# Shaping a minibinder against a DUF2812 domain-containing protein

The target, a DUF2812 domain-containing protein or one domain of it: MIKFLSYRKWRQLFNHYMRQNWETDSTDNHFGTIYFSVDSNEELGDTYVALDVGTEVYVEEFDSMNDMERFYKNKADYVPGLQVTIFDY

The starting minibinder, 94 residues long: METLNLTGEVNIPGEEGVRVFTEELEIELDEENKKAVVLNVEILGIDIVSAEVRATSRDRLRVLLIKEDGEEVFIEVRLPLDEEIFEQLKRATV

Predicted structure:
Amino acid sequence: MIKFLSYRKWRQLFNHYMRQNWETDSTDNHFGTIYFSVDSNEELGDTYVALDVGTEVYVEEFDSMNDMERFYKNKADYVPGLQVTIFDY
Amino acid sequence: METLNLTGEVNIPGEEGVRVFTEELEIELDEENKKAVVLNVEILGIDIVSAEVRATSRDRLRVLLIKEDGEEVFIEVRLPLDEEIFEQLKRATV
Repeated sequence: MIKFLSYRKWRQLFNHYMRQNWETDSTDNHFGTIYFSVDSNEELGDTYVALDVGTEVYVEEFDSMNDMERFYKNKADYVPGLQVTIFDY
Repeated sequence: METLNLTGEVNIPGEEGVRVFTEELEIELDEENKKAVVLNVEILGIDIVSAEVRATSRDRLRVLLIKEDGEEVFIEVRLPLDEEIFEQLKRATV
């Protein structure tokens, strides 16, 4: 099951981790925690976003929850113990 | 100083939401100061006064935006980088 953060909280985490990685040249190769959200836009519709914080900070974008779930299920097959953290405020 | 012209898809998790558009980025490289900046910042937003760039992979740029009020906002620009350009960006910012 995928749990979601509000987009505002997700964006705060994105800024936090991007800032942390901007000023240090960390090359830690740990597979990290993945945070999910959805951004709803009147013109674009829903965009599902994932923040993957581990070795690097990555953002992945999807047009549907099904596409996002499929992507991370496939990734979890190669990376046991992949964590999903959701904290909705 | 050297200038790169890169065309990419600006994929944001932006402050107000995810934005997608295709634009040419004019990037000035300053190897002496280990800094790469976008010269045509207006394409990133009308309230953006500076944009510093770092390459994180062969298909993504990490961008630090500074707004008129001094607020710092991070975004990500998705575009493919050939190996020579990627190494050039890394050399200019490491």

The site has a helical part and a strand part. The target's helices supply aromatic and other nonpolar side chains, including Y7, W10, F14, M18 and W22, alongside the positive R11 and R19. Its strands supply V49, V57, Y58 and V59, with the acidic D39, E60 and E61. The binder meets this surface with its own strands.

Every structure and every effect on binding described here comes from computation rather than experiment. Each variant is made from, and compared with, the best design so far, which we call the template.

## Around the target's W22

True or false: with E to S at position 52, the binder is predicted to bind less well than the starting template. False; it is expected to bind about as well, and the template stays. Both glutamate and serine rest against the target's W22, which suggests that neither the length nor the charge of the binder's E52 matters much.

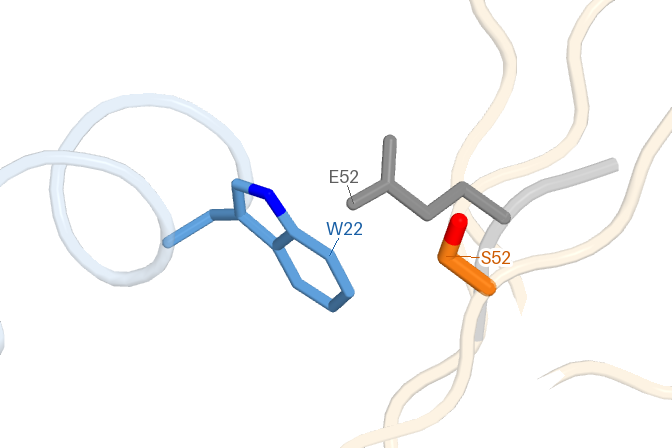
E to S at binder position 52 beside the target's W22, with the old side chain gray, the new one orange and target residues blue. Dashes in these pictures mark polar contacts in a single prediction; the description keeps to bonds found in a majority of the models.

Is this a worse binder after R to W at position 54? Yes, it is predicted to bind far worse. The binder's R54 lies against the target's W22 and hydrogen bonds to its backbone. With tryptophan, the binder cannot be placed reliably on the target. A rigid ring is probably a poor stand-in for a flexible chain with a hydrogen-bonding tip, and R54 stays.

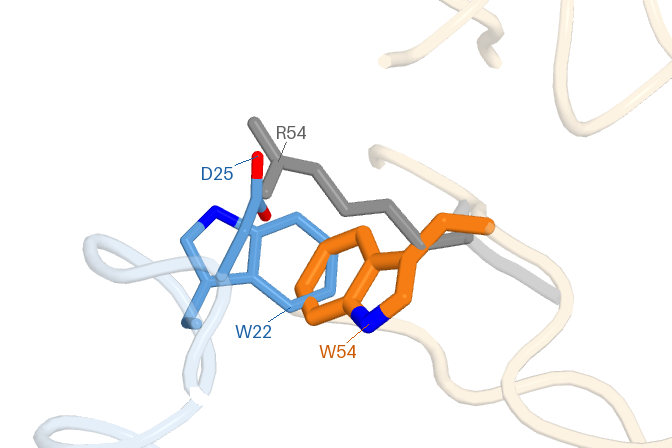
R to W at binder position 54, laid onto the template's pose, with the target's W22 and D25.

Is the variant with L to R at position 64 and V to E at position 73 going to bind worse? No, better in the prediction, and it becomes the template. The binder's R64 lies on the target's W22, as the leucine does. Where the binder's V73 only grazes the target's R11 and N15, E73 forms a salt bridge with that arginine. The charge pair is a plausible source of the gain, but we cannot separate the two substitutions.

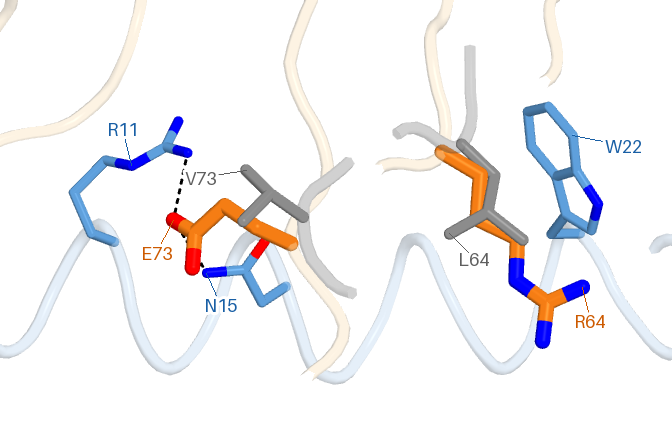
V to E at binder position 73 and L to R at position 64, with the target's R11, N15 and W22.

True or false: R to P at position 64, with R to E at position 78, weakens predicted binding. True, by a wide margin, and neither is kept. In the template, the binder's R64 touches the target's W22, and its R78 pairs with the target's E61. The variant yields no trustworthy structure of the complex. Proline, which lacks a backbone NH, may disrupt the strand, while glutamate would set one acid against another.

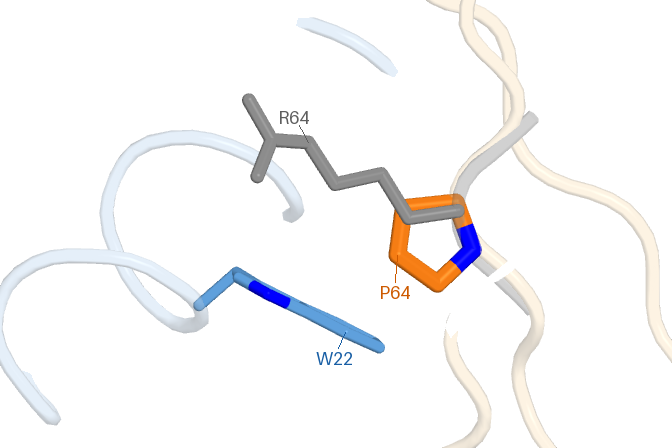
R to P at binder position 64, laid onto the template's pose, with the target's W22.

Do I to V at position 12 and R to P at position 62 make a worse binder? Yes, modelled binding is weaker, so the template stands. Neither residue at binder position 12 holds a consistent contact here. The binder's R62 leans on the target's M18 and hydrogen bonds to the backbone of its V57, whereas proline meets the target's W22 in a shifted pose. Proline cannot donate that hydrogen bond and suits strands poorly, either of which could explain the loss.

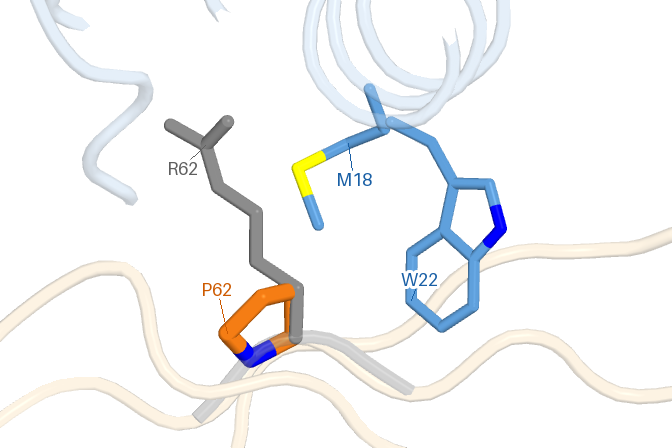
R to P at binder position 62, with the old binder laid onto the new pose, near the target's M18 and W22.

## The target's acidic strand and the helical face nearby

Will the variant with N to L at position 11 bind worse? No, it is predicted to bind better, and L11 joins the template. Asparagine hardly reaches the target's E61, while leucine settles against it. Elsewhere, the binder's E76 gains contact with the target's V59, and its F74 loses a backbone hydrogen bond to the target's R11. Glutamate has a nonpolar stem beneath its charge, which may be what suits leucine.

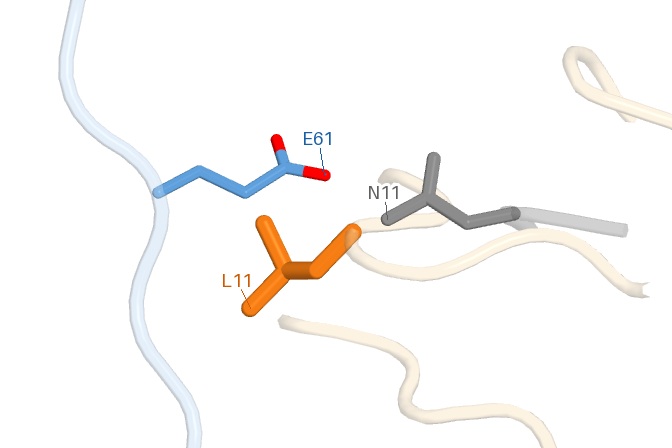
N to L at binder position 11, with the old binder laid onto the new pose, beside the target's E61.

True or false: with L to T at position 11 and V to M at position 53, predicted binding falls below the template's. True, far below, and both are dropped. Threonine loses the leucine's contact with the target's E61, the pose moves, and the binder's I12 leaves the target's W10, F14 and V59, which it touches in this template. Binder position 53 only brushes the target's W22 either way. The visible changes point to position 11, though methionine may share the blame.

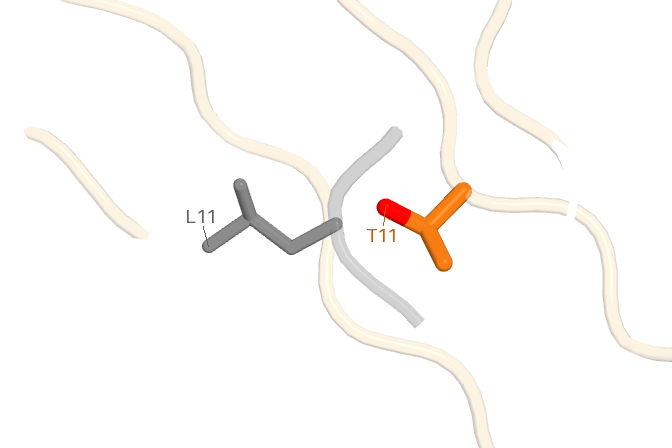
L to T at binder position 11, with the old binder laid onto the new pose.

Is the binder worse after R to M at position 60? Yes, it is expected to bind less well, so the arginine stays. The binder's R60 hydrogen bonds to the backbone of the target's V59 and forms a salt bridge with the target's E60. Methionine can do neither and lies against the target's Y58 instead. Even with a new salt bridge from the binder's R78 to the target's E61, nonpolar packing seems a poor trade here.

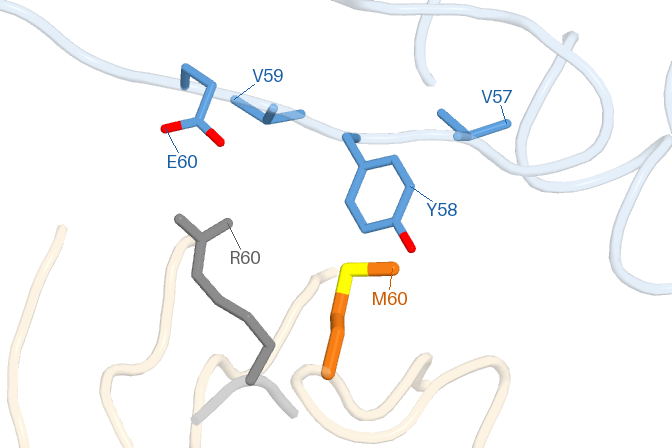
R to M at binder position 60, with the target's V57, Y58, V59 and E60.

Is the variant with R to E at position 54 and F to I at position 74 going to bind worse? Yes, far worse by computation, and it is set aside. No reliable pose emerges, so we reason from the template, where the binder's F74 spreads over the target's F14, M18, R19 and W22. Isoleucine would probably cover less, and glutamate cannot donate the arginine's hydrogen bond to the target's backbone.

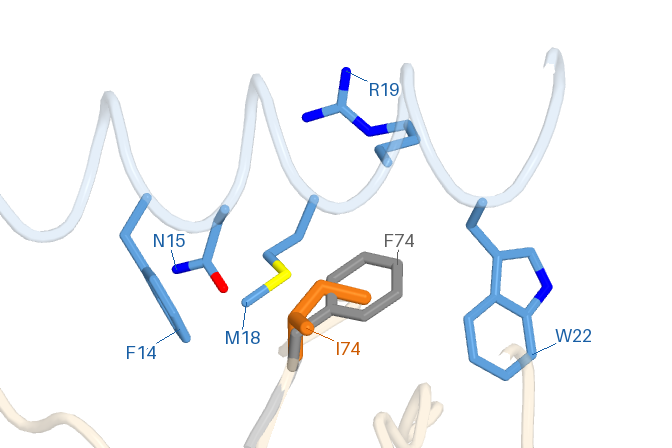
F to I at binder position 74, laid onto the template's pose, with the target's F14, N15, M18, R19 and W22.

True or false: L to E at position 11 lowers predicted affinity. True, and the template keeps its leucine. The substitution replaces packing against the target's E61 with a negative charge close to that acid, so repulsion is a likely cause. The binder also shifts, taking its I12 off the target's W10, F14 and V59.

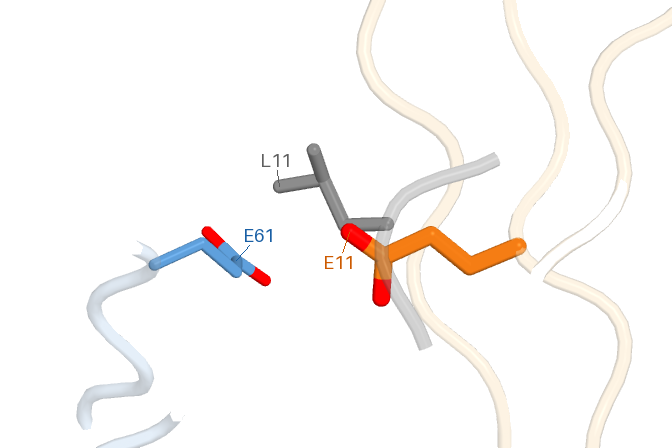
L to E at binder position 11, with the old binder laid onto the new pose, beside the target's E61.

Do we have a worse binder after L to I at position 11 and R to K at position 64? No, predicted binding is about the same, and the template is unchanged. Isoleucine touches the target's V59 instead of E61, and lysine keeps the contact with the target's W22. The pose shifts and the binder's I12 again loses its contacts, but now its P13 meets the target's W10 and F14, which may compensate.

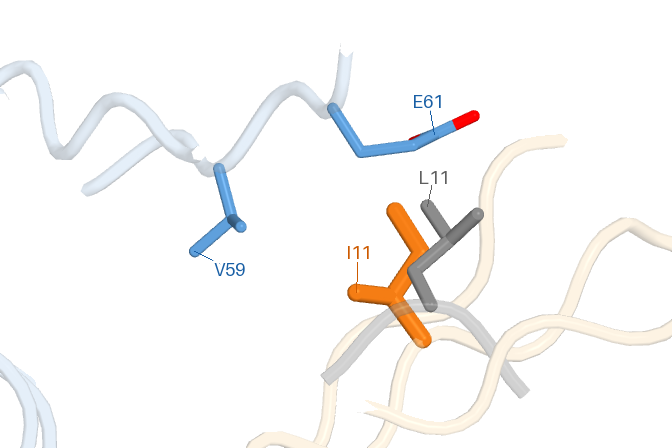
L to I at binder position 11, with the target's V59 and E61.

## The target's aromatic surfaces

Will R to K at position 64, on its own, make the variant bind worse? No, about equally in the model, and R64 stays. Either side chain can lay its long stem on the target's W22. The binder's E72 stops packing against the target's R19, at no evident cost.

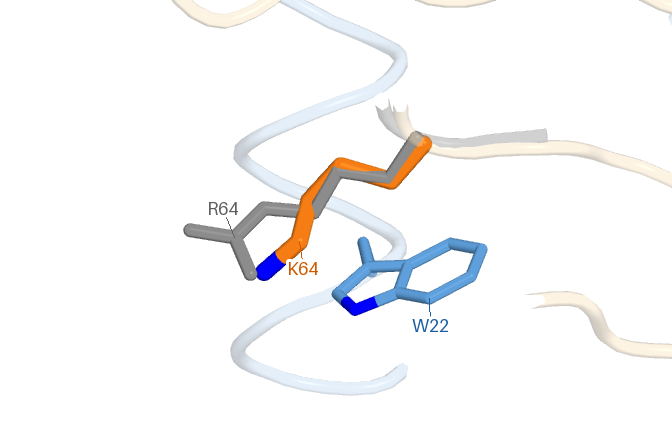
R to K at binder position 64, beside the target's W22.

True or false: with R to D at position 60 and F to S at position 74, the binder no longer matches the template's predicted binding. True; it falls far short and is discarded. The complex is too uncertain to read contacts from. Aspartate would bring a negative charge toward the target's E60, where arginine makes a salt bridge, and serine is probably too small and polar to cover the patch around the target's M18.

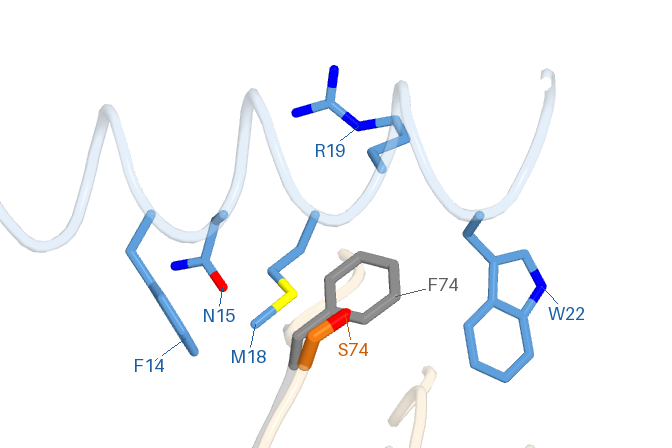
F to S at binder position 74, laid onto the template's pose, with the target's F14, N15, M18, R19 and W22.

Is this a worse binder after P to F at position 13 and E to S at position 16? No, it is predicted to bind better, and both enter the template. The binder's F13 keeps the proline's backbone hydrogen bond to the target's R11 and nestles among the target's W10, F14, V49 and V59, while the binder's I12 withdraws. In the shifted pose, the binder's G14 and V18 gain backbone hydrogen bonds to the target's Y7 and D39, respectively. Binder position 16, in a loop, has no lasting contact either way. Filling a nonpolar patch with a ring is the likelier explanation, though no variant isolates it.

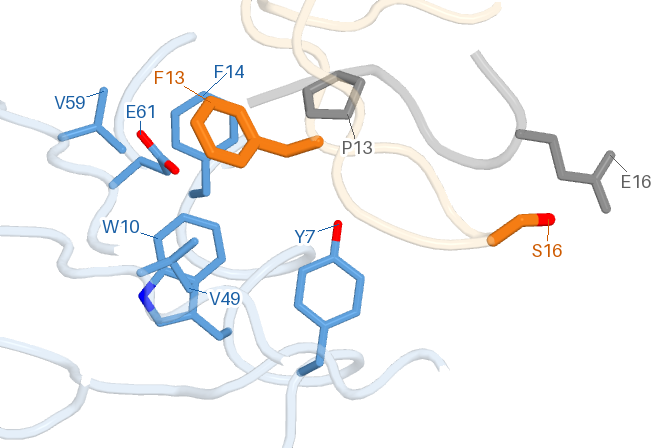
P to F at binder position 13 and E to S at position 16, with the target's Y7, W10, F14, V49, V59 and E61.

Is the variant with F to L at position 13 and R to K at position 54 going to bind worse? Yes, far worse in the prediction, and the template holds. Leucine retains the backbone hydrogen bond to the target's R11 but loses the ring's packing, and the binder's F74 parts from the target's F14. Lysine reproduces the arginine's contacts with the target's W22. This suggests leucine is too small for the patch, although a cost from lysine cannot be excluded.

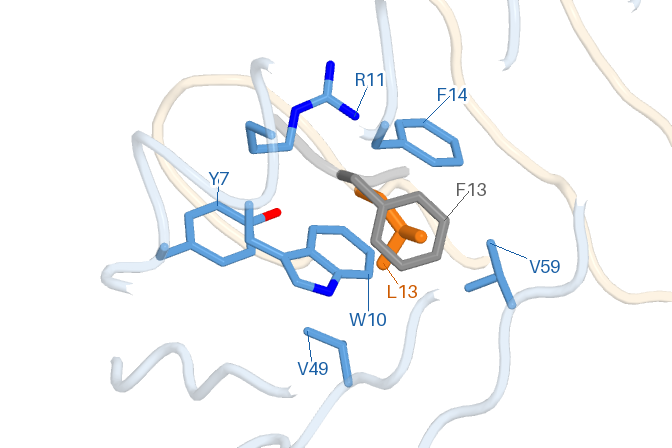
F to L at binder position 13, with the target's Y7, W10, R11, F14, V49 and V59.

True or false: R to W at position 54, with R to Q at position 62, weakens modelled binding. True, greatly, and neither is kept. Tryptophan lies against the target's N21, W22 and D25 but lacks the arginine's hydrogen bond. Glutamine preserves the contacts with the target's M18 and V57 while losing its W22. Since the same tryptophan is very costly alone in the starting template, it is the stronger suspect.

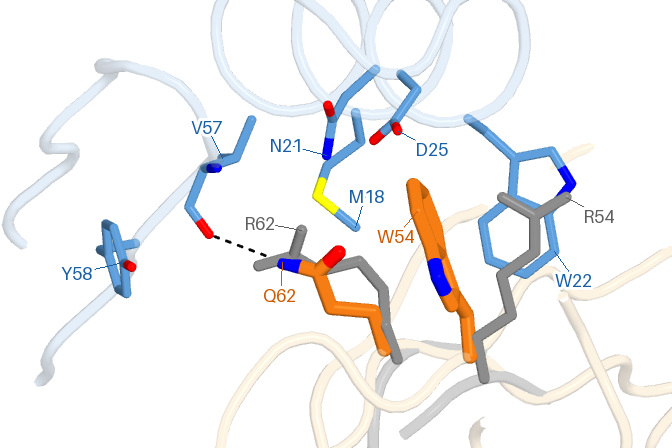
R to Q at binder position 62 and R to W at position 54, with the target's M18, N21, W22, D25, V57 and Y58.

## The whole interface

The best design carries N to L at position 11, P to F at position 13, E to S at position 16, L to R at position 64 and V to E at position 73. It is predicted to bind far better than the start, with a confidently modelled interface.

Its sequence: METLNLTGEVLIFGESGVRVFTEELEIELDEENKKAVVLNVEILGIDIVSAEVRATSRDRLRVRLIKEDGEEEFIEVRLPLDEEIFEQLKRATV

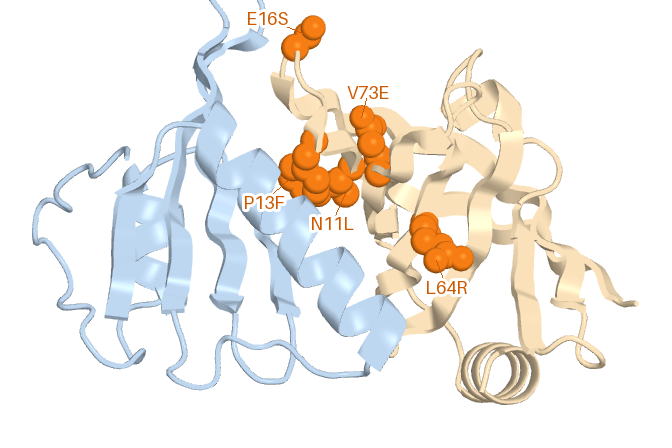
The whole final complex, with the target pale blue, the binder pale orange and side chains that differ from the start as orange spheres.

So what does this target want? The predictions favor aromatic rings on its nonpolar patches: the binder's F13 among the target's W10, F14, V49 and V59, and the binder's F74 around the target's M18. They favor long hydrogen-bond donors at binder positions 54, 60 and 62, where arginines reach the backbone of the target's W22, V59 and V57, respectively. Leucine or isoleucine suits binder position 11, and an acid at position 73 complements the target's R11. The evidence is firmest at binder positions 11, 54 and 60, where single substitutions change the outcome.

There is latitude at binder position 52, which accepts serine, and at 64, which accepts lysine. The predictions argue against tryptophan at 54, methionine at 60 and acids facing the target's E60 and E61. With the caution that paired substitutions require, they also disfavor proline in the binder's strand at 62 or 64, and smaller side chains in place of its rings at 13 and 74.